Mutating a nanobody against a Flavobacterium RelE/ParE family toxin

The target is a type II toxin-antitoxin system RelE/ParE family toxin from Flavobacterium.

Target sequence: MRKVIISNRAKSNATRIFEYLEAKWSVRIKEEFADKLAKTIDTIRDNPESFPKSGINKNQYRCVVSKQTTLYYRFNSKEIRVLALFDTRMNPEKIKKIK

Starting nanobody, numbered sequentially along the chain: QVQLQESGGGLVQAGGSLRLSCAASGSSGPLSRMGWYRQAPGKQREFVAISREESIDYAGSVKGRFTISRDNAKNTVYLQMNSLEPEDTAVYYCNVREFILGYWGQGTQVTVSA

Here is the predicted structure of the unmutated complex.
């Protein structure tokens, strides 16, 4: 079973989305989104090859979480690394150079 | 890594009660959500109950019969199941979330005989 590593960029992205949702809507909406994100990561863990490749790097993949949010990751035989979250309500230009 | 230990499953007659427990260990931060799902043979896993910081939710089929509670000091979630029906027969899974990572227990069998 592959372990999941959340990059510092992805942690920051998620925290900003959570702050937006909690402030604009509610704690409940933020928690529901956090649950959806966790479910998405579980789906990736089960079948990491099944989602579209992203960008020029052959090792990068993307998974749509919601209408507004896409998760970017890479994986090998031992781990899945969540690289970034892109959310259309946040500044999208920070996504381009994902390690 | 969060590890989950479930207990309390078993065989019970219709109308009876069971109390499930799930203890979480190894978290590096607070567990923001703890809950229960179940899966009957040949069916998809389905939601049963969730305890969040500010809310509790139940599936319609168990509302009024099941009660979720948690002990944050022990990182333990409970499911009190009353008025059990044969349709409640399933493997019951504990699920918790730490930040954006979910963890699943191994499951505990609940069997309700007519």
């Amino acid at each position: 079973m592959r372990k999941v590593i959340i990059s510092n960029r992805a942690k920051s992205n998620a925290t900003r989305i959570f702050e937006y949702l909690e402030a604009k809507w509610s704690v409940r909406i933020k928690e529901e989104f956090a649950d959806k994100l966790a479910k998405t990561i579980d789906t990736i863990r089960d079948n990491p090859e099944s989602f579209p490749k992203s960008g020029i790097n052959k090792n990068q993949y993307r998974c749509v979480v919601s209408k507004q949010t896409t998760l970017y990751y890479r994986f090998n035989s031992k781990e899945i690394r969540v690289l970034a979250l892109f959310d259309t309500r946040m500044n999208p230009e920070k996504i381009k150079k994902i390690k | 890594q969060v590890q989950l230990q479930e207990s309390g499953g078993g065989l019970v007659q219709a109308g009876g009660s069971l109390r499930l427990s799930c203890a979480a260990s190894g978290s590096s931060g607070p567990l923001s959500r703890m809950g229960w799902y179940r899966q009957a043979p040949g069916k998809q896993r389905e939601f049963v109950a969730i305890s969040r910081e500010e809310s509790i939710d139940y599936a319609g089929s168990v509302k009024g019969r099941f009660t979720i509670s948690r002990d944050n000091a022990k990182n333990t979630v409970y499911l009190q199941m009353n008025s059990l029906e044969p349709e409640d027969t399933a493997v019951y899974y504990c699920n918790v979330r730490e930040f954006i990572l979910g963890y699943w227990g191994q499951g505990t069998q609940v069997t309700v005989s007519a």

All structures and binding effects here were computed, so none should be taken as a laboratory result.

The first variant was I100→M in the nanobody's CDR3, where isoleucine rested against the target's I6, F18, L37 and I41. It ranked about level with the starting design, which stayed the parent. Methionine reached I6 and L37 but not the other two, suggesting that this hydrophobic patch tolerates some change of shape.

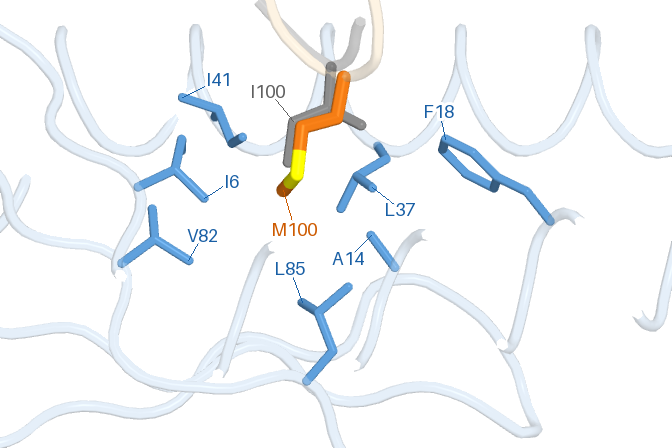
I100→M near the target's I6, F18, L37 and I41, with the old side chain gray, the new one orange and target residues blue. In every panel, a dashed line is a polar contact in that particular model; a bond that most other predictions lack is treated as absent in the text.

Next door, L101→V shortened a leucine that touched the target's V4, I6 and I41. This variant ranked higher and became the parent. Valine kept the two strand residues, V4 and I6, and let go of I41. A compact side chain may sit more easily against the strand, though the contacts alone do not explain the gain.

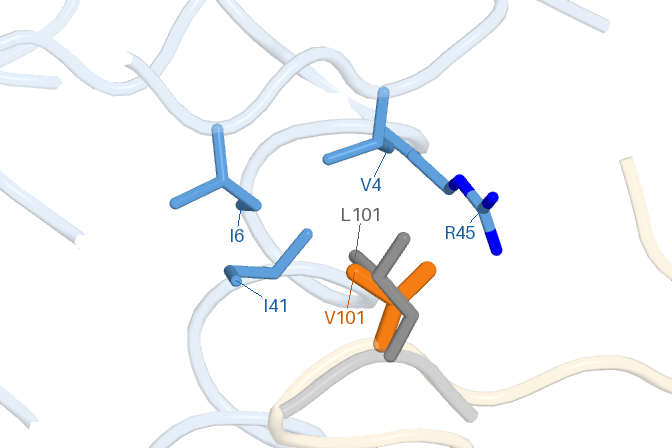
L101→V with the target's V4, I6, I41 and R45.

R97→N/I100→P/G102→L changed three CDR3 positions. R97 had formed salt bridges with the target's E31 and D35 and lain along A34 and A38, I100 occupied the hydrophobic patch, and the G102 backbone hydrogen-bonded to the target's R45. The variant ranked far lower and was dropped. No reliable binding arrangement emerged. Losing the charge and constraining the loop with proline are both plausible causes, but they cannot be separated here.

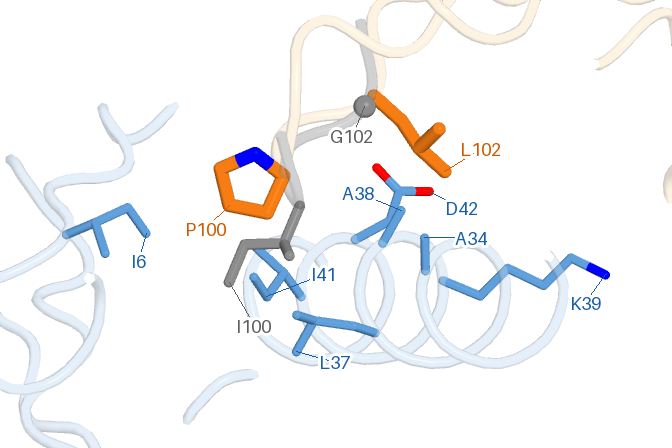
I100→P/G102→L beside the target's I6, L37, A38, I41 and D42.

G102→S added a small polar side chain where glycine had offered only its backbone to the target's R45. The ranking was essentially unchanged, so the parent kept glycine. Serine preserved the backbone bond and added a hydrogen bond to the target's D42, perhaps too exposed to water to be worth much.

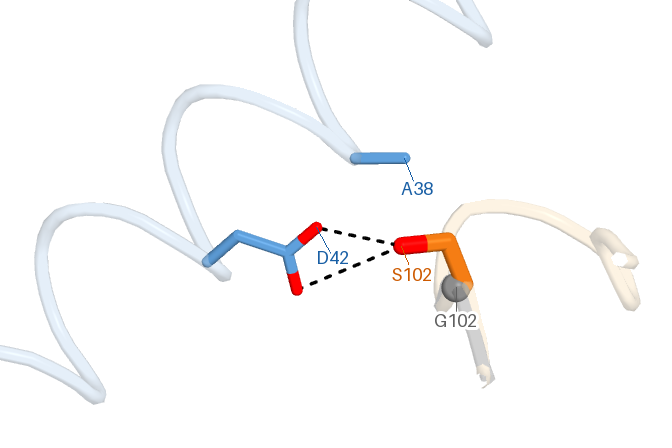
G102→S with the target's A38 and D42.

In F99→H/G102→K/Y103→T, the outgoing phenylalanine had nestled against the target's K11, A14 and F18, the glycine bonded to R45, and the tyrosine only grazed R45. Predicted binding was much worse, and the parent stood. The model could not place this nanobody with confidence. Histidine is a polar substitute for a ring that lay on a largely nonpolar surface, although lysine near the target's R45 could also have hurt.

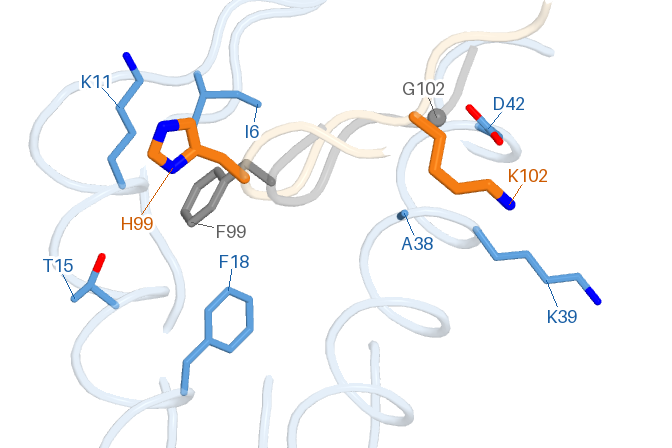
F99→H/G102→K near the target's K11, F18, K39 and D42.

S32→A/R97→F/Y103→F combined a CDR1 mutation with two in CDR3. S32 and Y103 had merely brushed the target's E31 and R45, respectively, while R97 paired with E31 and D35. The modelled interface deteriorated sharply, and the variant was set aside. F97 touched only A38, and the other two new residues made no lasting contact. The nanobody's E54 and S55 picked up hydrogen bonds to E31, which probably could not make up for the lost salt bridges.

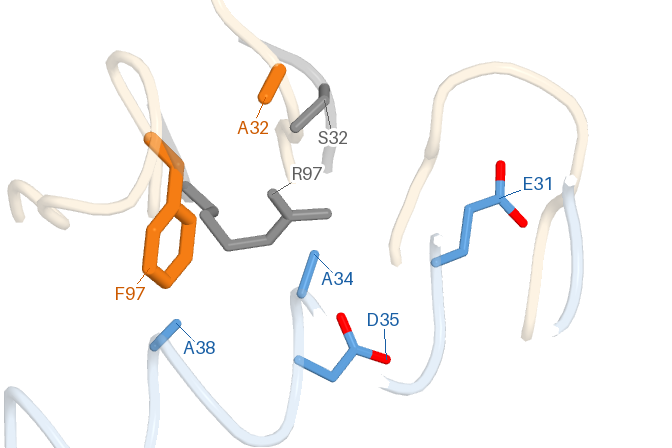
R97→F/S32→A facing the target's E31, A34, D35 and A38.

R33→H/F99→S/V101→L replaced a CDR1 arginine salt-bridged to the target's D35, the ring lying against K11, A14 and F18, and the valine on V4 and I6. It ranked far below the parent and was not kept. Its placement on the target was uncertain. L101 simply restored the starting residue, and loss of the F99 ring is a reasonable suspect, but no variant tested that alone.

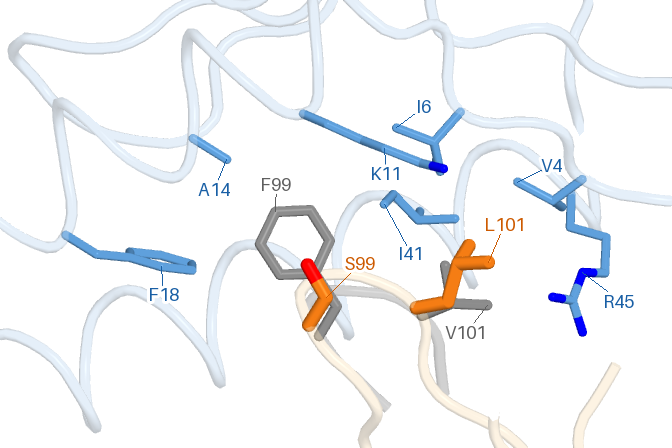
F99→S/V101→L with the target's V4, I6, K11, A14 and F18.

R33→V changed that CDR1 arginine by itself, removing its contact and salt bridge with the target's D35. The mutation was predicted to stabilize the complex and was carried forward. Valine had no persistent contact with the target. Elsewhere in the nanobody, S55 gained a hydrogen bond to E31, R97 lost its contacts with E31 and A34, and E54 came close to the similarly charged E22. With the nanobody's R52 and R97 also converging on D35, a third arginine may have been more crowding than help.

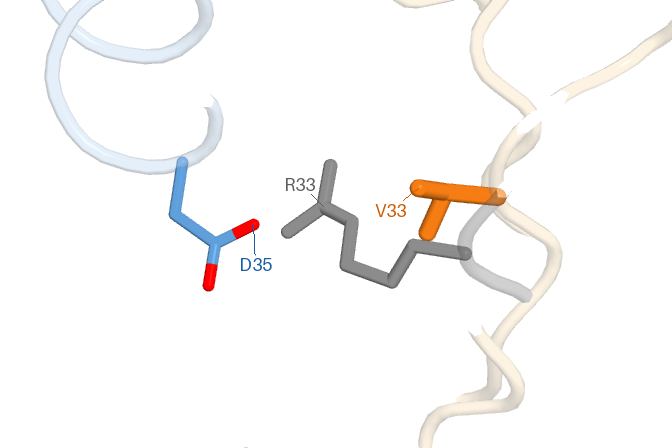
R33→V opposite the target's D35.

P30→K/E54→H/G102→S touched all three CDRs. P30 had no regular partner, E54 lay against the target's V27 and near E22, and G102 held the backbone bond to R45. The modelled interface improved, making this the new parent. K30 stayed clear of the target and S102 retained the R45 bond. H54 kept V27, gained a backbone hydrogen bond to E31 and no longer put a negative charge by E22. Relieved repulsion is an appealing explanation, but the gain belongs to the three mutations together.

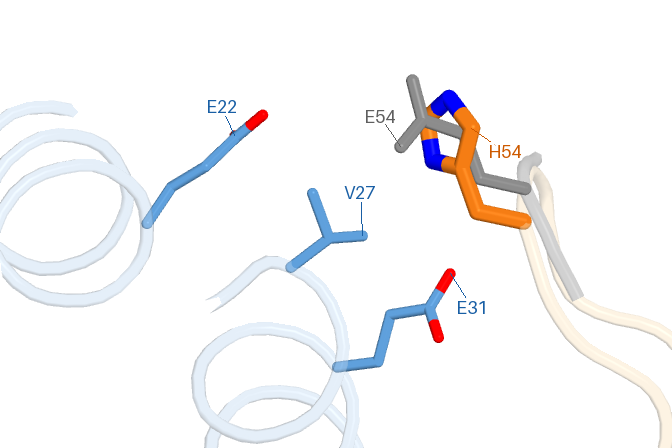
E54→H with the target's E22, V27 and E31.

D57→F put an aromatic ring in place of a CDR2 aspartate that formed a salt bridge with the target's R28. It was predicted to bind much worse and was discarded. Phenylalanine found no steady partner, and the nanobody's H54 lost both V27 and E31. The aspartate probably helped hold CDR2 against this helix.

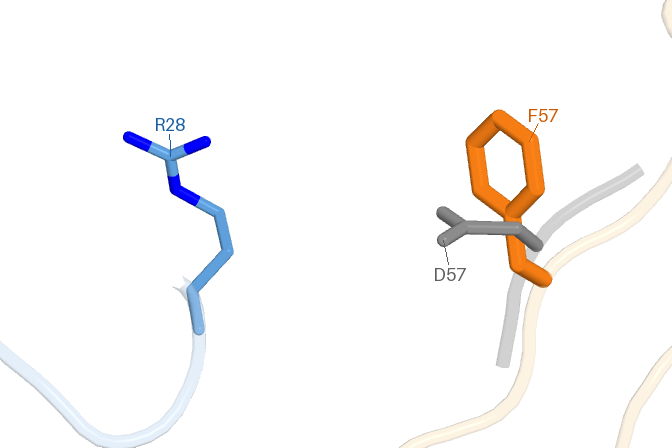
D57→F beside the target's R28.

R52→K/R97→T/I100→R altered both arginines paired with the target's D35, along with the isoleucine among I6, F18, L37 and I41. R52 had also touched E31, and R97 had touched A38. The ranking fell a long way, leaving the parent in place. The prediction gave no dependable complex. Putting a charge into a hydrophobic patch is usually costly, and removing an arginine from D35 may have compounded it.

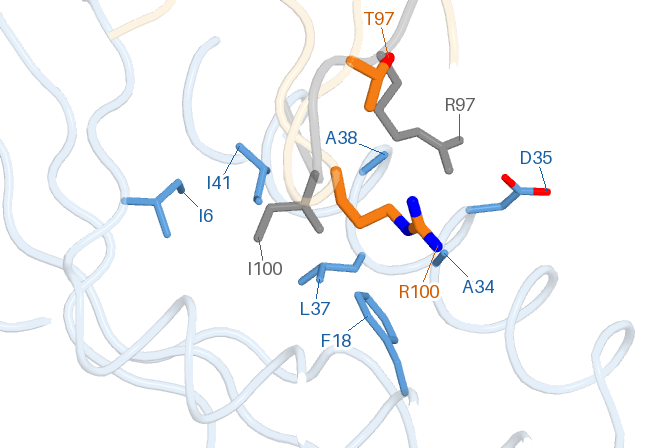
I100→R/R97→T near the target's I6, F18, D35, L37, A38 and I41.

R52→Q/R97→H/S102→T replaced the same two partners of the target's D35, plus the serine whose backbone bonded to R45. These mutations were predicted to destabilize the complex severely and were not retained. Q52 touched only E31 and H97 only A38, while T102 kept the R45 bond and contacted D42. D35 was left without a salt bridge, the likeliest source of the damage.

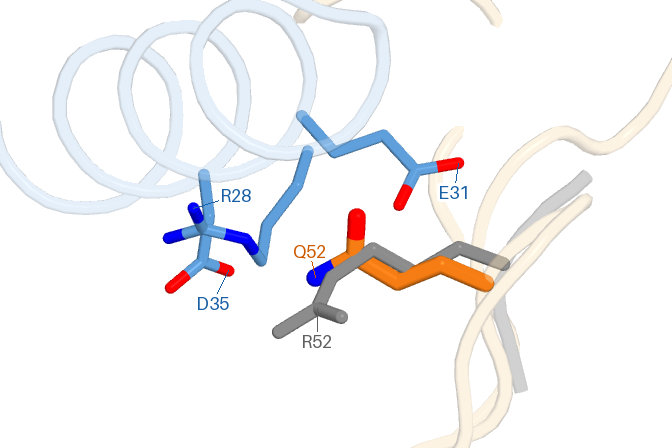
R52→Q with the target's R28, E31 and D35.

I100→V trimmed one carbon from the side chain meeting the target's I6, F18, L37 and I41. It made no real difference to the ranking, and isoleucine stayed. Valine reached all four residues. Together with the methionine result, this suggests that nonpolar character matters more here than exact size.

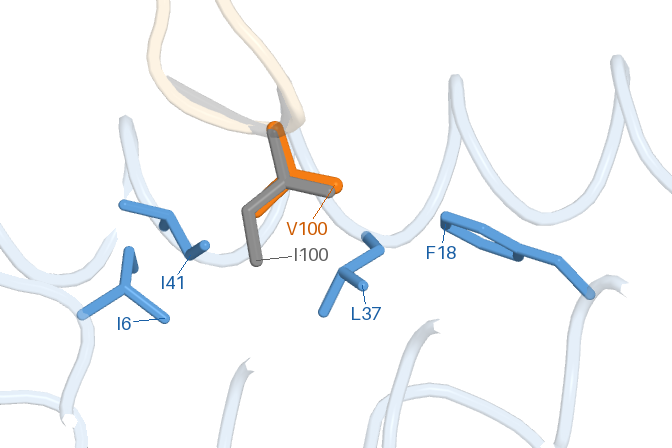
I100→V among the target's I6, F18, L37 and I41.

R97→K kept the positive charge on a residue that touched the target's A38 and salt-bridged to D35. It ranked lower, so arginine remained. Lysine contacted A38 but lost D35, and a new hydrogen bond from the nanobody's S102 to D42 did not compensate. The longer reach and forked guanidinium group of arginine seem to matter beyond charge alone.

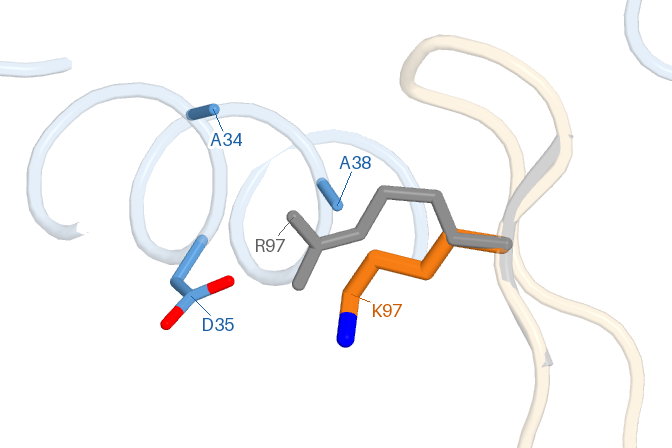
R97→K with the target's A34, D35 and A38.

D57→G removed the side chain paired with the target's R28. The variant was predicted to bind worse and was dropped. Glycine made no stable contact. Since both the smallest residue and a bulky one lost ground here, the missing salt bridge is the simplest shared explanation, with the ring perhaps adding further disruption.

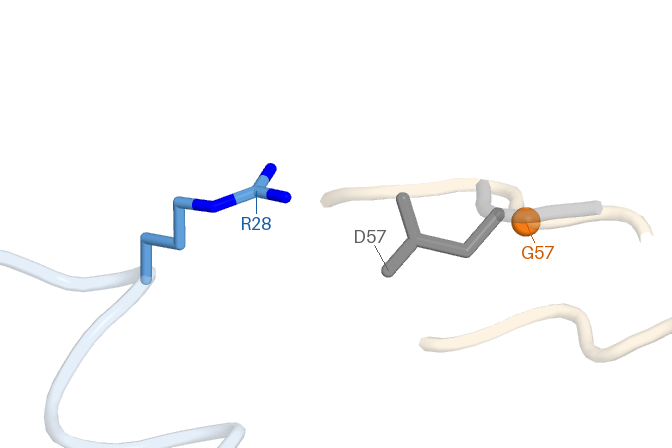
D57→G opposite the target's R28.

R52→K swapped a CDR2 arginine that touched the target's E31, bridged to D35 and sat near the positively charged R28. The modelled interface deteriorated, and the parent was kept. Lysine still touched E31 and paired with D35, but the nanobody's H54 and S55 lost their bonds to E31, and D57 lost R28. Arginine here appears to help position the rest of the loop.

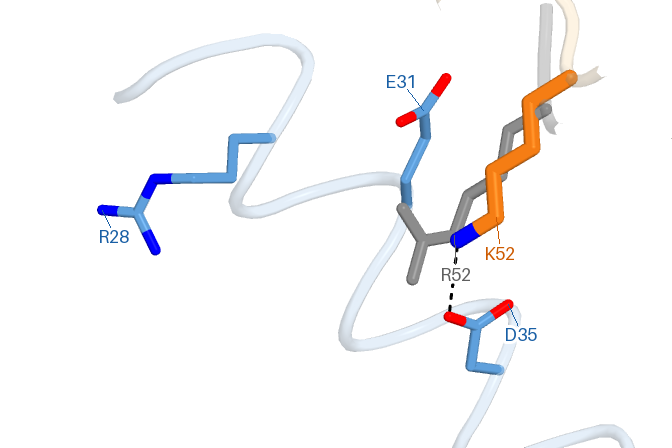
R52→K with the target's R28, E31 and D35.

S55→A took away a CDR2 hydroxyl that hydrogen-bonded to the target's E31. This variant ranked lower and was not adopted. Alanine had no consistent contact, and the neighboring H54 came away from V27 and E31, so the CDR2 contacts probably support one another.

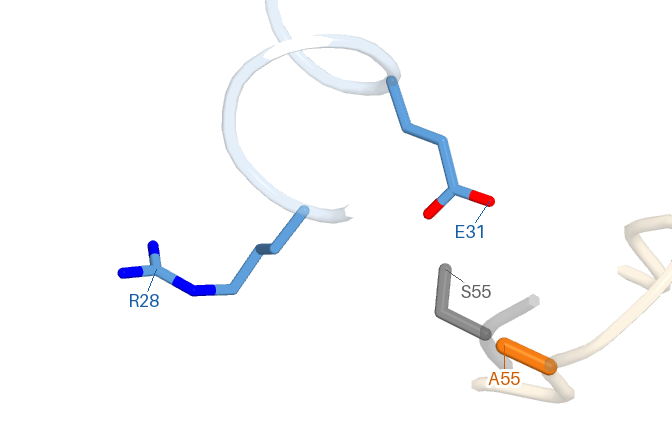
S55→A near the target's R28 and E31.

The best design overall was therefore the parent carrying P30→K/R33→V/E54→H/L101→V/G102→S. It ranked far higher than the starting nanobody, and its interface was predicted with confidence.

Final nanobody: QVQLQESGGGLVQAGGSLRLSCAASGSSGKLSVMGWYRQAPGKQREFVAISREHSIDYAGSVKGRFTISRDNAKNTVYLQMNSLEPEDTAVYYCNVREFIVSYWGQGTQVTVSA

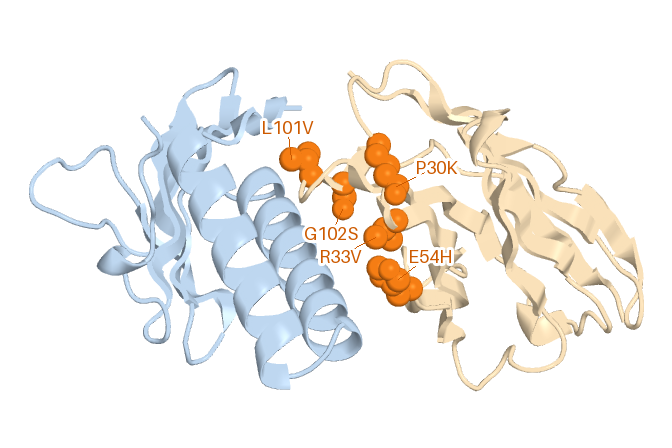
The final complex, with the target pale blue, the nanobody pale orange and the side chains that differ from the start as orange spheres.

Against this target, the predictions favor a nonpolar CDR3 tip. The nanobody's F99 covered the target's K11, A14 and F18, and both variants that made it polar fared badly, though each carried other mutations. Position 100 accepted isoleucine, valine or methionine against the patch of I6, F18, L37 and I41, and position 101 preferred valine to leucine against V4 and I6. Beside them, the backbone of a small residue at 102 bonded to the target's R45, and the framework's W104, never mutated, hydrogen-bonded to D42.

Along the charged helix, the predictions favor arginine at both 52 and 97 for the target's D35, a serine hydroxyl at 55 for E31, and aspartate at 57 for R28. Histidine at 54 suited the site by V27 and E31, although it was only tried in combination. They argue against lysine in place of either arginine, against removing the polar groups at 55 or 57, and, less certainly, against proline or charge at 100. More salt bridges were not always better, since position 33 ranked higher with a valine that made no steady contact than with a third arginine on D35.